Target, shikimate kinase from Bacillaceae: MQKSSTIVLIGFMGVGKTTVGEVLARKTGRPFTDTDDAIVEAFGGMPIPEIFRTYGEPAFRKKEREVITSLVEEKEGVLSLGGGAFKQESIRDLCLQKATVVYLDMTFERWKERLGDLVDSRPLLQGKSMEEIESFFYERRSLYQDHHIHTKTDDLSPEEVAEVILRDFR

Starting minibinder: MKLTKEEVKELAEKFIKDEKQQEIYVDALERMGWEKDGLEVFDALLDIAEKADREIAKEILNFAEAILEKSSQ

The predicted pose of the binder on its target:
Amino acid sequence: MQKSSTIVLIGFMGVGKTTVGEVLARKTGRPFTDTDDAIVEAFGGMPIPEIFRTYGEPAFRKKEREVITSLVEEKEGVLSLGGGAFKQESIRDLCLQKATVVYLDMTFERWKERLGDLVDSRPLLQGKSMEEIESFFYERRSLYQDHHIHTKTDDLSPEEVAEVILRDFR
Amino acid sequence: MKLTKEEVKELAEKFIKDEKQQEIYVDALERMGWEKDGLEVFDALLDIAEKADREIAKEILNFAEAILEKSSQ
């Protein structure tokens, strides 16, 4: 295993990237960075919706590439990538080449449960849009298929997920 | 998305408590373009909700689903 390579966590919203990343950072003595927080800081603390309104999405995506590239070049960090970051091929290629990419995986059914827990009503995931949301899920999942470590999270605590990752990392 | 600016404003008023935030989201979506696919808008709002605290994330997710549902009609 590459002891000095940065660990990069990818996966869907709700899979626990930040929580697992924080646990992993503590267990390895590495700094933890949420890359969307770093991007926001690069814009002076401006919230993402305001960045989109003021500078536009392309400016956000350009900063996203710059910030992630810089952080990946730092040795021995743990990074949680935003859900949309792997849509950029250059970010995928960089991370696969220079970091250890960990895909935190969950089933569509578990993901639906996580979204349902965040909203007060279950109609969100049962309406006419369900087929579109399912298609979106699998389309996004295809972006994560190239990775170094694959961890299924469905029935594991964040601590258990981190321990599984460390077995493969070491 | 098959929605007018006024329809998006109505949805923002319904699901997002803070009036200043309502305006920010409507303006951000306008800058993205009203021709954007509903799933692309849903995707962007999901990414934003991921970084919000629980109560704000609920507002954003309900808003995003409402946009997608109306866009699918």

All structures and effects on binding described here are computed predictions, not measurements.

## Mutant 1: Leu46Asn and Ile48Leu

In binder helix 3, Leu46 rests against target Met13 and Phe136, and Ile48 against target Pro49. What do Leu46Asn and Ile48Leu do together?

Result: The pair is predicted to be very harmful and is dropped. Binder Leu48 reaches target Ile48, Pro49 and Phe52, but Asn46 only grazes Met13 and Phe136. A polar amide probably suits that greasy patch poorly, though neither change is tested alone.

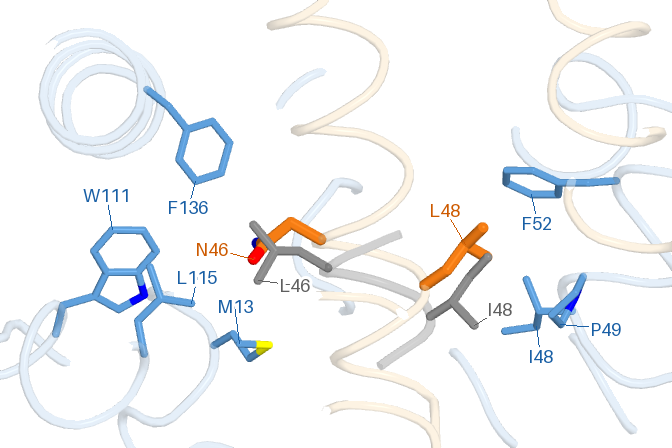
Leu46Asn and Ile48Leu near target Met13, Pro49, Phe52 and Phe136, with old side chains gray, new ones orange and target residues blue. In every panel, a dashed line is a polar contact in that particular model; only those that persist from model to model count as bonds in the text.

## Mutant 2: Asp43Val

Binder Asp43, in helix 3, forms salt bridges with target Lys87 and Arg140 and touches Phe136. How does Asp43Val fare?

Result: It ranks lower than the starting design. Valine keeps the Phe136 contact but cannot pair with either positive charge, which likely explains the decline.

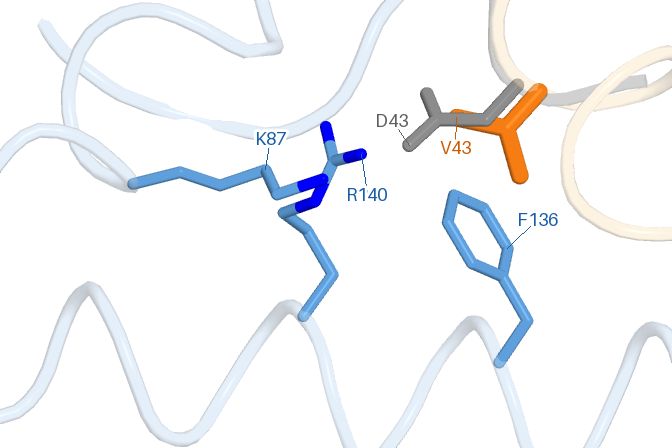
Asp43Val beside target Lys87, Phe136 and Arg140.

## Mutant 3: Arg31Ala

From binder helix 2, Arg31 hydrogen-bonds to the backbone of target Arg53 and Thr54 and lies against Arg53, Tyr55 and Gly56. What follows from Arg31Ala?

Result: The change is predicted to diminish binding. Alanine merely brushes target Phe52 and Arg53, and presumably lacks the reach and hydrogen-bond donors this stretch of backbone needs.

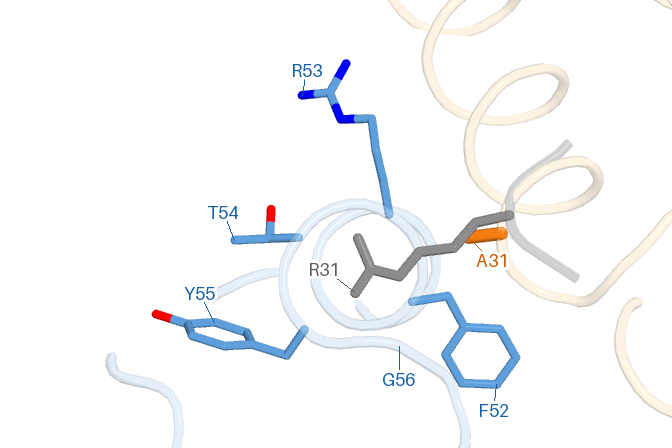
Arg31Ala with target Phe52 through Gly56.

## Mutant 4: Ala28Met and Leu46Val

Binder Ala28, in helix 2, sits against target Phe52 and Arg53, while binder Leu46 meets Met13 and Phe136. What comes of combining Ala28Met with Leu46Val?

Result: This mutant is expected to be a weaker binder. Met28 touches target Pro49 and Phe52 but not Arg53, and the shorter Val46 retains only Met13. Either loss could be responsible.

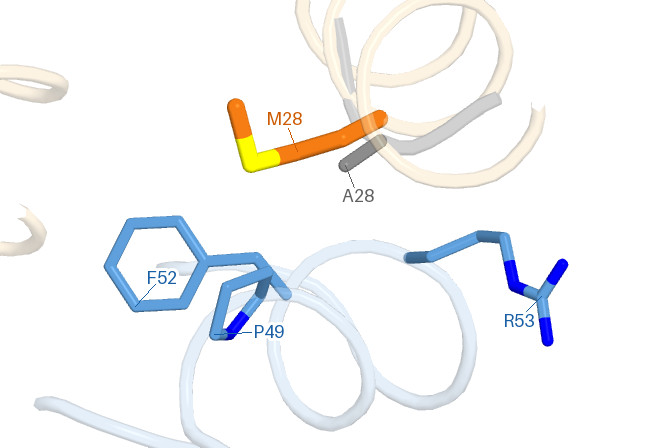
Ala28Met near target Pro49, Phe52 and Arg53.

## Mutant 5: Lys36Gln

Lys36 lies in a binder loop and has no consistent contact with the target. Does Lys36Gln matter?

Result: It scores below the starting design. Glutamine finds no lasting partner either, and binder Arg31 loses its bond to target Thr54. Local contacts do not explain the outcome, though removing a positive charge near target Glu57 may contribute.

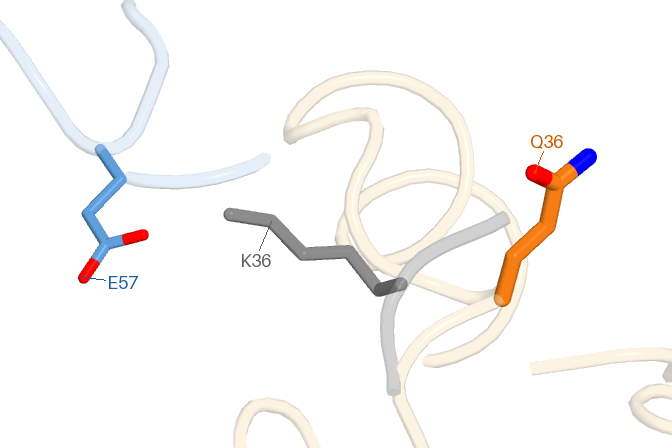
Lys36Gln with target Glu57.

## Mutant 6: Leu68Phe

In binder helix 4, Leu68 leans on target Ser129 and Ile133. What is the effect of Leu68Phe?

Result: It is predicted to be harmful. The ring keeps both contacts and adds target Glu132, but binder Leu39 loses Glu132 and binder Glu69 loses its bond to the target Lys128 backbone. The extra bulk may unsettle neighboring residues.

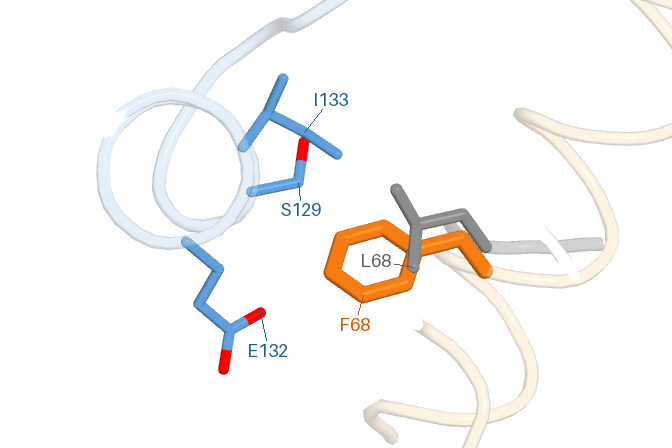
Leu68Phe beside target Ser129, Glu132 and Ile133.

## Mutant 7: Ile24Lys and Met32Ser

On binder helix 2, Ile24 contacts target Pro49 and Glu50, while Met32 skims Phe52 and Glu57. Where do Ile24Lys and Met32Ser leave the design?

Result: It ranks lower. Lys24 lies against target Arg53, which loses its salt bridge to binder Asp27, and Ser32 makes only faint contact. The added positive charge may disrupt that pairing, but the two changes cannot be separated.

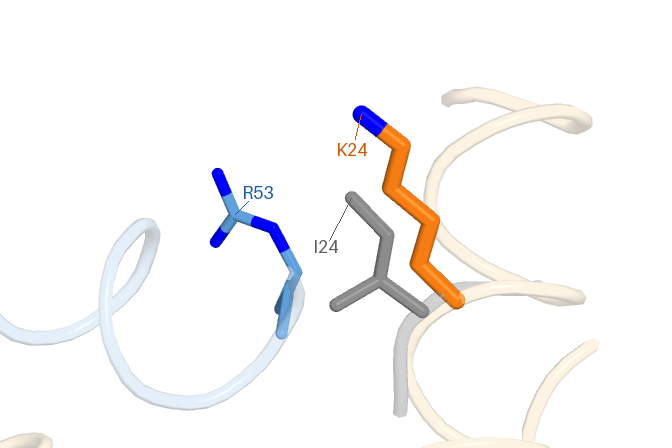
Ile24Lys near target Arg53, with the old binder overlaid on the new pose.

## Mutant 8: Asp27Val

Binder Asp27, in helix 2, lies against target Arg53 and pairs with its charge. What happens with Asp27Val?

Result: Binding is predicted to diminish. Valine still touches Arg53, but the salt bridge is gone, as is the bond from binder Arg31 to target Thr54. The negative charge seems to matter beyond simple contact.

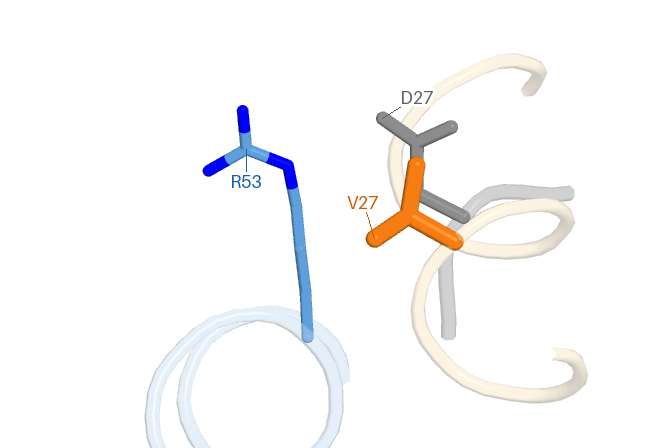
Asp27Val beside target Arg53.

## Mutant 9: Phe42Thr

Phe42, in binder helix 3, presses against target Ile133 and Phe136. How does Phe42Thr compare?

Result: It scores far below the starting design. Threonine holds no stable target contact, and binder Arg31 loses its bonds to the target backbone. A small polar side chain probably cannot reach and cover this hydrophobic surface.

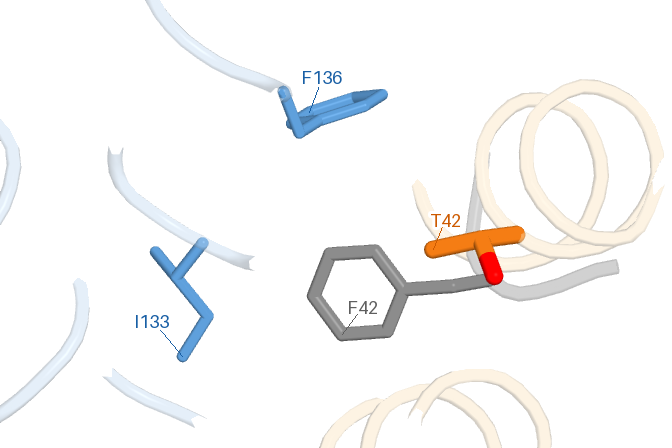
Phe42Thr with target Ile133 and Phe136.

## Mutant 10: Asp43Trp

Binder Asp43 pairs with target Lys87 and Arg140 while touching Phe136. What does Asp43Trp do there?

Result: The mutant is expected to be a weaker binder. Tryptophan meets target Phe12, Trp111, Phe136 and Phe137 but gives up the salt bridges. As with valine, nonpolar contact apparently does not replace the charge pairing.

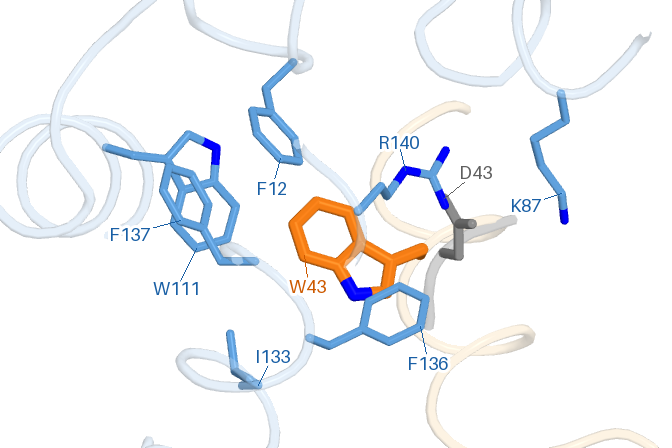
Asp43Trp among target Phe12, Lys87, Trp111, Phe136, Phe137 and Arg140.

## Mutant 11: Tyr25Asn

Tyr25, in binder helix 2, rests on target Pro49. How does the design respond to Tyr25Asn?

Result: The change is predicted to diminish binding greatly. Asparagine has no persistent target contact, and binder Asp47 ends up near the like charge of target Glu57. Aromatic rings sit well on proline, so tyrosine may help position the binder.

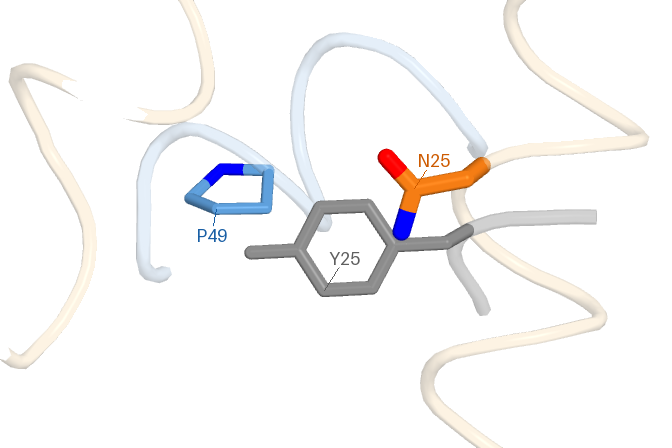
Tyr25Asn near target Pro49.

## Mutant 12: Ala44Ile

The starting sequence remains the best design so far, and its Ala44, in helix 3, scarcely reaches target Phe52. What does Ala44Ile bring?

Result: It is predicted to boost binding and is kept. Isoleucine contacts target Phe52 and Glu57, binder Met32 settles onto Phe52, and binder Lys36 gains a salt bridge with Glu57. The larger hydrophobic side chain likely fills space that alanine leaves empty.

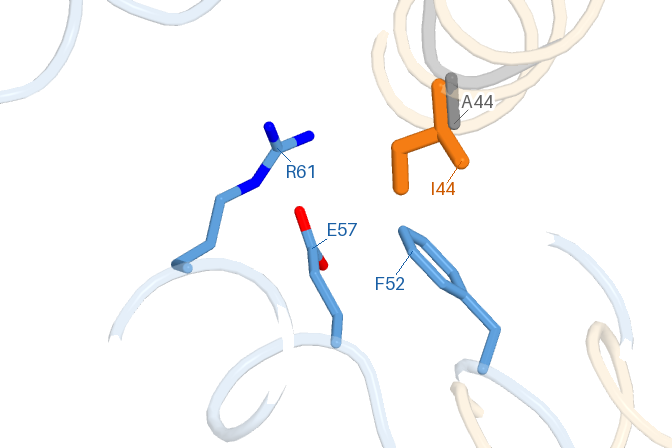
Ala44Ile beside target Phe52, Glu57 and Arg61.

## Mutant 13: Lys36Arg

With Ile44 in place, the binder's loop residue Lys36 pairs with target Glu57. Does Lys36Arg make a difference?

Result: It ranks higher than the best design so far and is carried forward. Arginine makes the same salt bridge, so the contacts alone do not explain the gain. Its broader charged group may engage the carboxylate more readily.

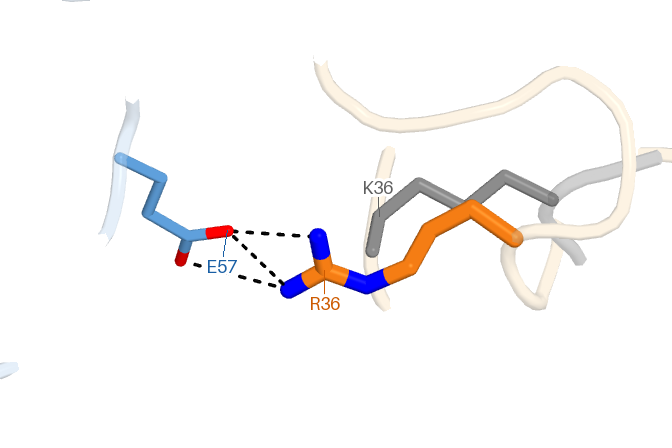
Lys36Arg with target Glu57.

## Mutant 14: Ile24His and Glu69Leu

Binder Ile24 touches target Pro49 and Glu50, while binder Glu69, in helix 4, hydrogen-bonds to the side chain and backbone of target Ser129. What happens with Ile24His plus Glu69Leu?

Result: The pair ranks far lower and is discarded. Leu69 touches target Lys128 and Ser129 without hydrogen bonds. His24 bonds to target Arg53, which loses its salt bridge to binder Asp27. That echoes the Lys24 mutant, although either change could account for the decline.

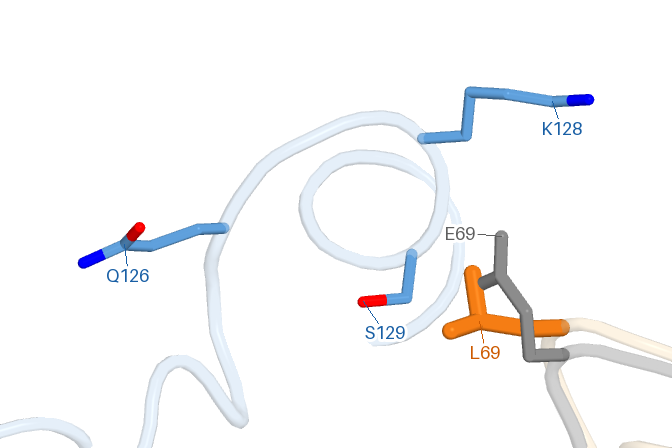
Glu69Leu near target Gln126, Lys128 and Ser129.

## Mutant 15: Phe42Trp and Ile48Met

Binder Phe42 contacts target Ile133 and Phe136, and binder Ile48 now meets the target's Ile48 and Pro49. How do Phe42Trp and Ile48Met fare together?

Result: They are predicted to be helpful, and both are kept. The contacts at these positions remain, with Trp42 adding target Trp111 and Met48 adding target Phe52, although binder Glu69 loses its bonds to target Ser129. Wider hydrophobic coverage is a plausible reason, but neither change can be credited alone.

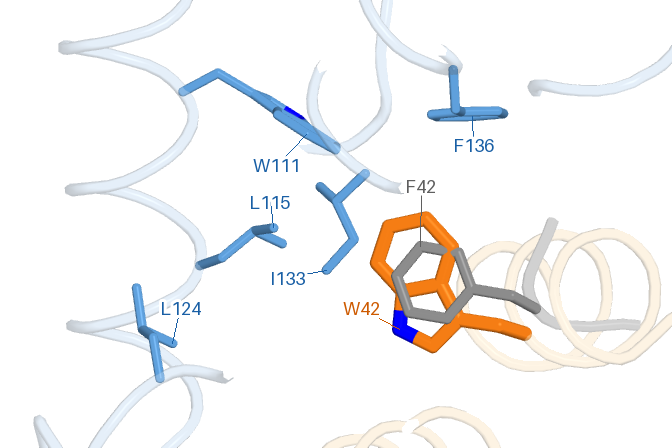
Phe42Trp among target Trp111, Leu115, Leu124, Ile133 and Phe136.

## Mutant 16: Tyr25Arg and Arg31Met

Binder Tyr25 lies on target Pro49, and binder Arg31 now bonds to the backbone of target Arg53, Thr54 and Tyr55. What follows from Tyr25Arg with Arg31Met?

Result: The mutant scores far below the best design so far and is dropped. It cannot be placed reliably on the target, so its contacts are unknown. Losing both the ring and the hydrogen-bond donor is a likely cause, in line with the earlier single changes at these positions.

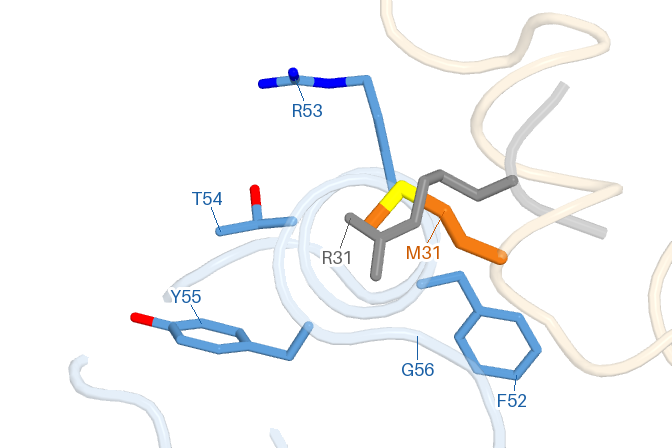
Arg31Met with target Phe52 through Gly56.

## What does this target want from a binder?

The best design overall is mutant 15, which carries Lys36Arg, Phe42Trp, Ala44Ile and Ile48Met. It ranks far higher than the start, and its interface is predicted with confidence.

Final sequence: MKLTKEEVKELAEKFIKDEKQQEIYVDALERMGWERDGLEVWDILLDMAEKADREIAKEILNFAEAILEKSSQ

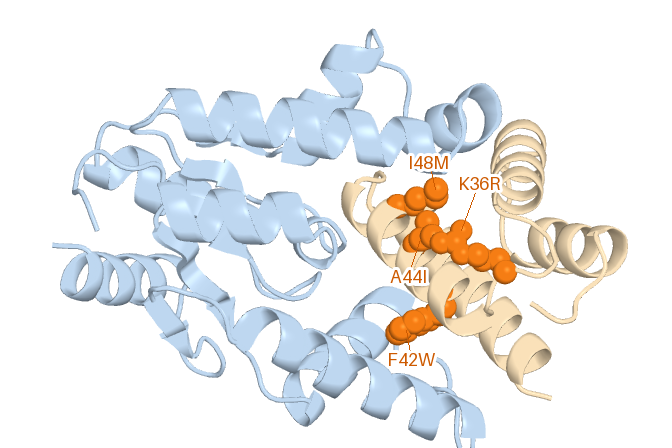
The final complex, with the target pale blue, the binder pale orange and side chains that differ from the start as orange spheres.

The predictions favor generous hydrophobic coverage of two patches. Around target Pro49 and Phe52, that means an aromatic ring at binder position 25 and nonpolar side chains such as Ile24, Met32, Ile44 and Met48. Around target Met13, Trp111, Ile133 and Phe136, it means a large aromatic at binder position 42 and probably leucine at 46. The evidence for positions 24, 32, 46 and 48 comes only from paired changes.

They also favor matched polar partners: binder Asp27 for target Arg53, Asp43 for target Lys87 and Arg140, Arg36 for target Glu57, and Arg31 for the target backbone from Arg53 to Tyr55.

They argue against trading these charges for neutral side chains, or replacing the aromatic anchors with small polar ones. Added bulk is not enough in itself: Trp43 and Phe68 each touch more target residues through packing, yet both are predicted to weaken binding.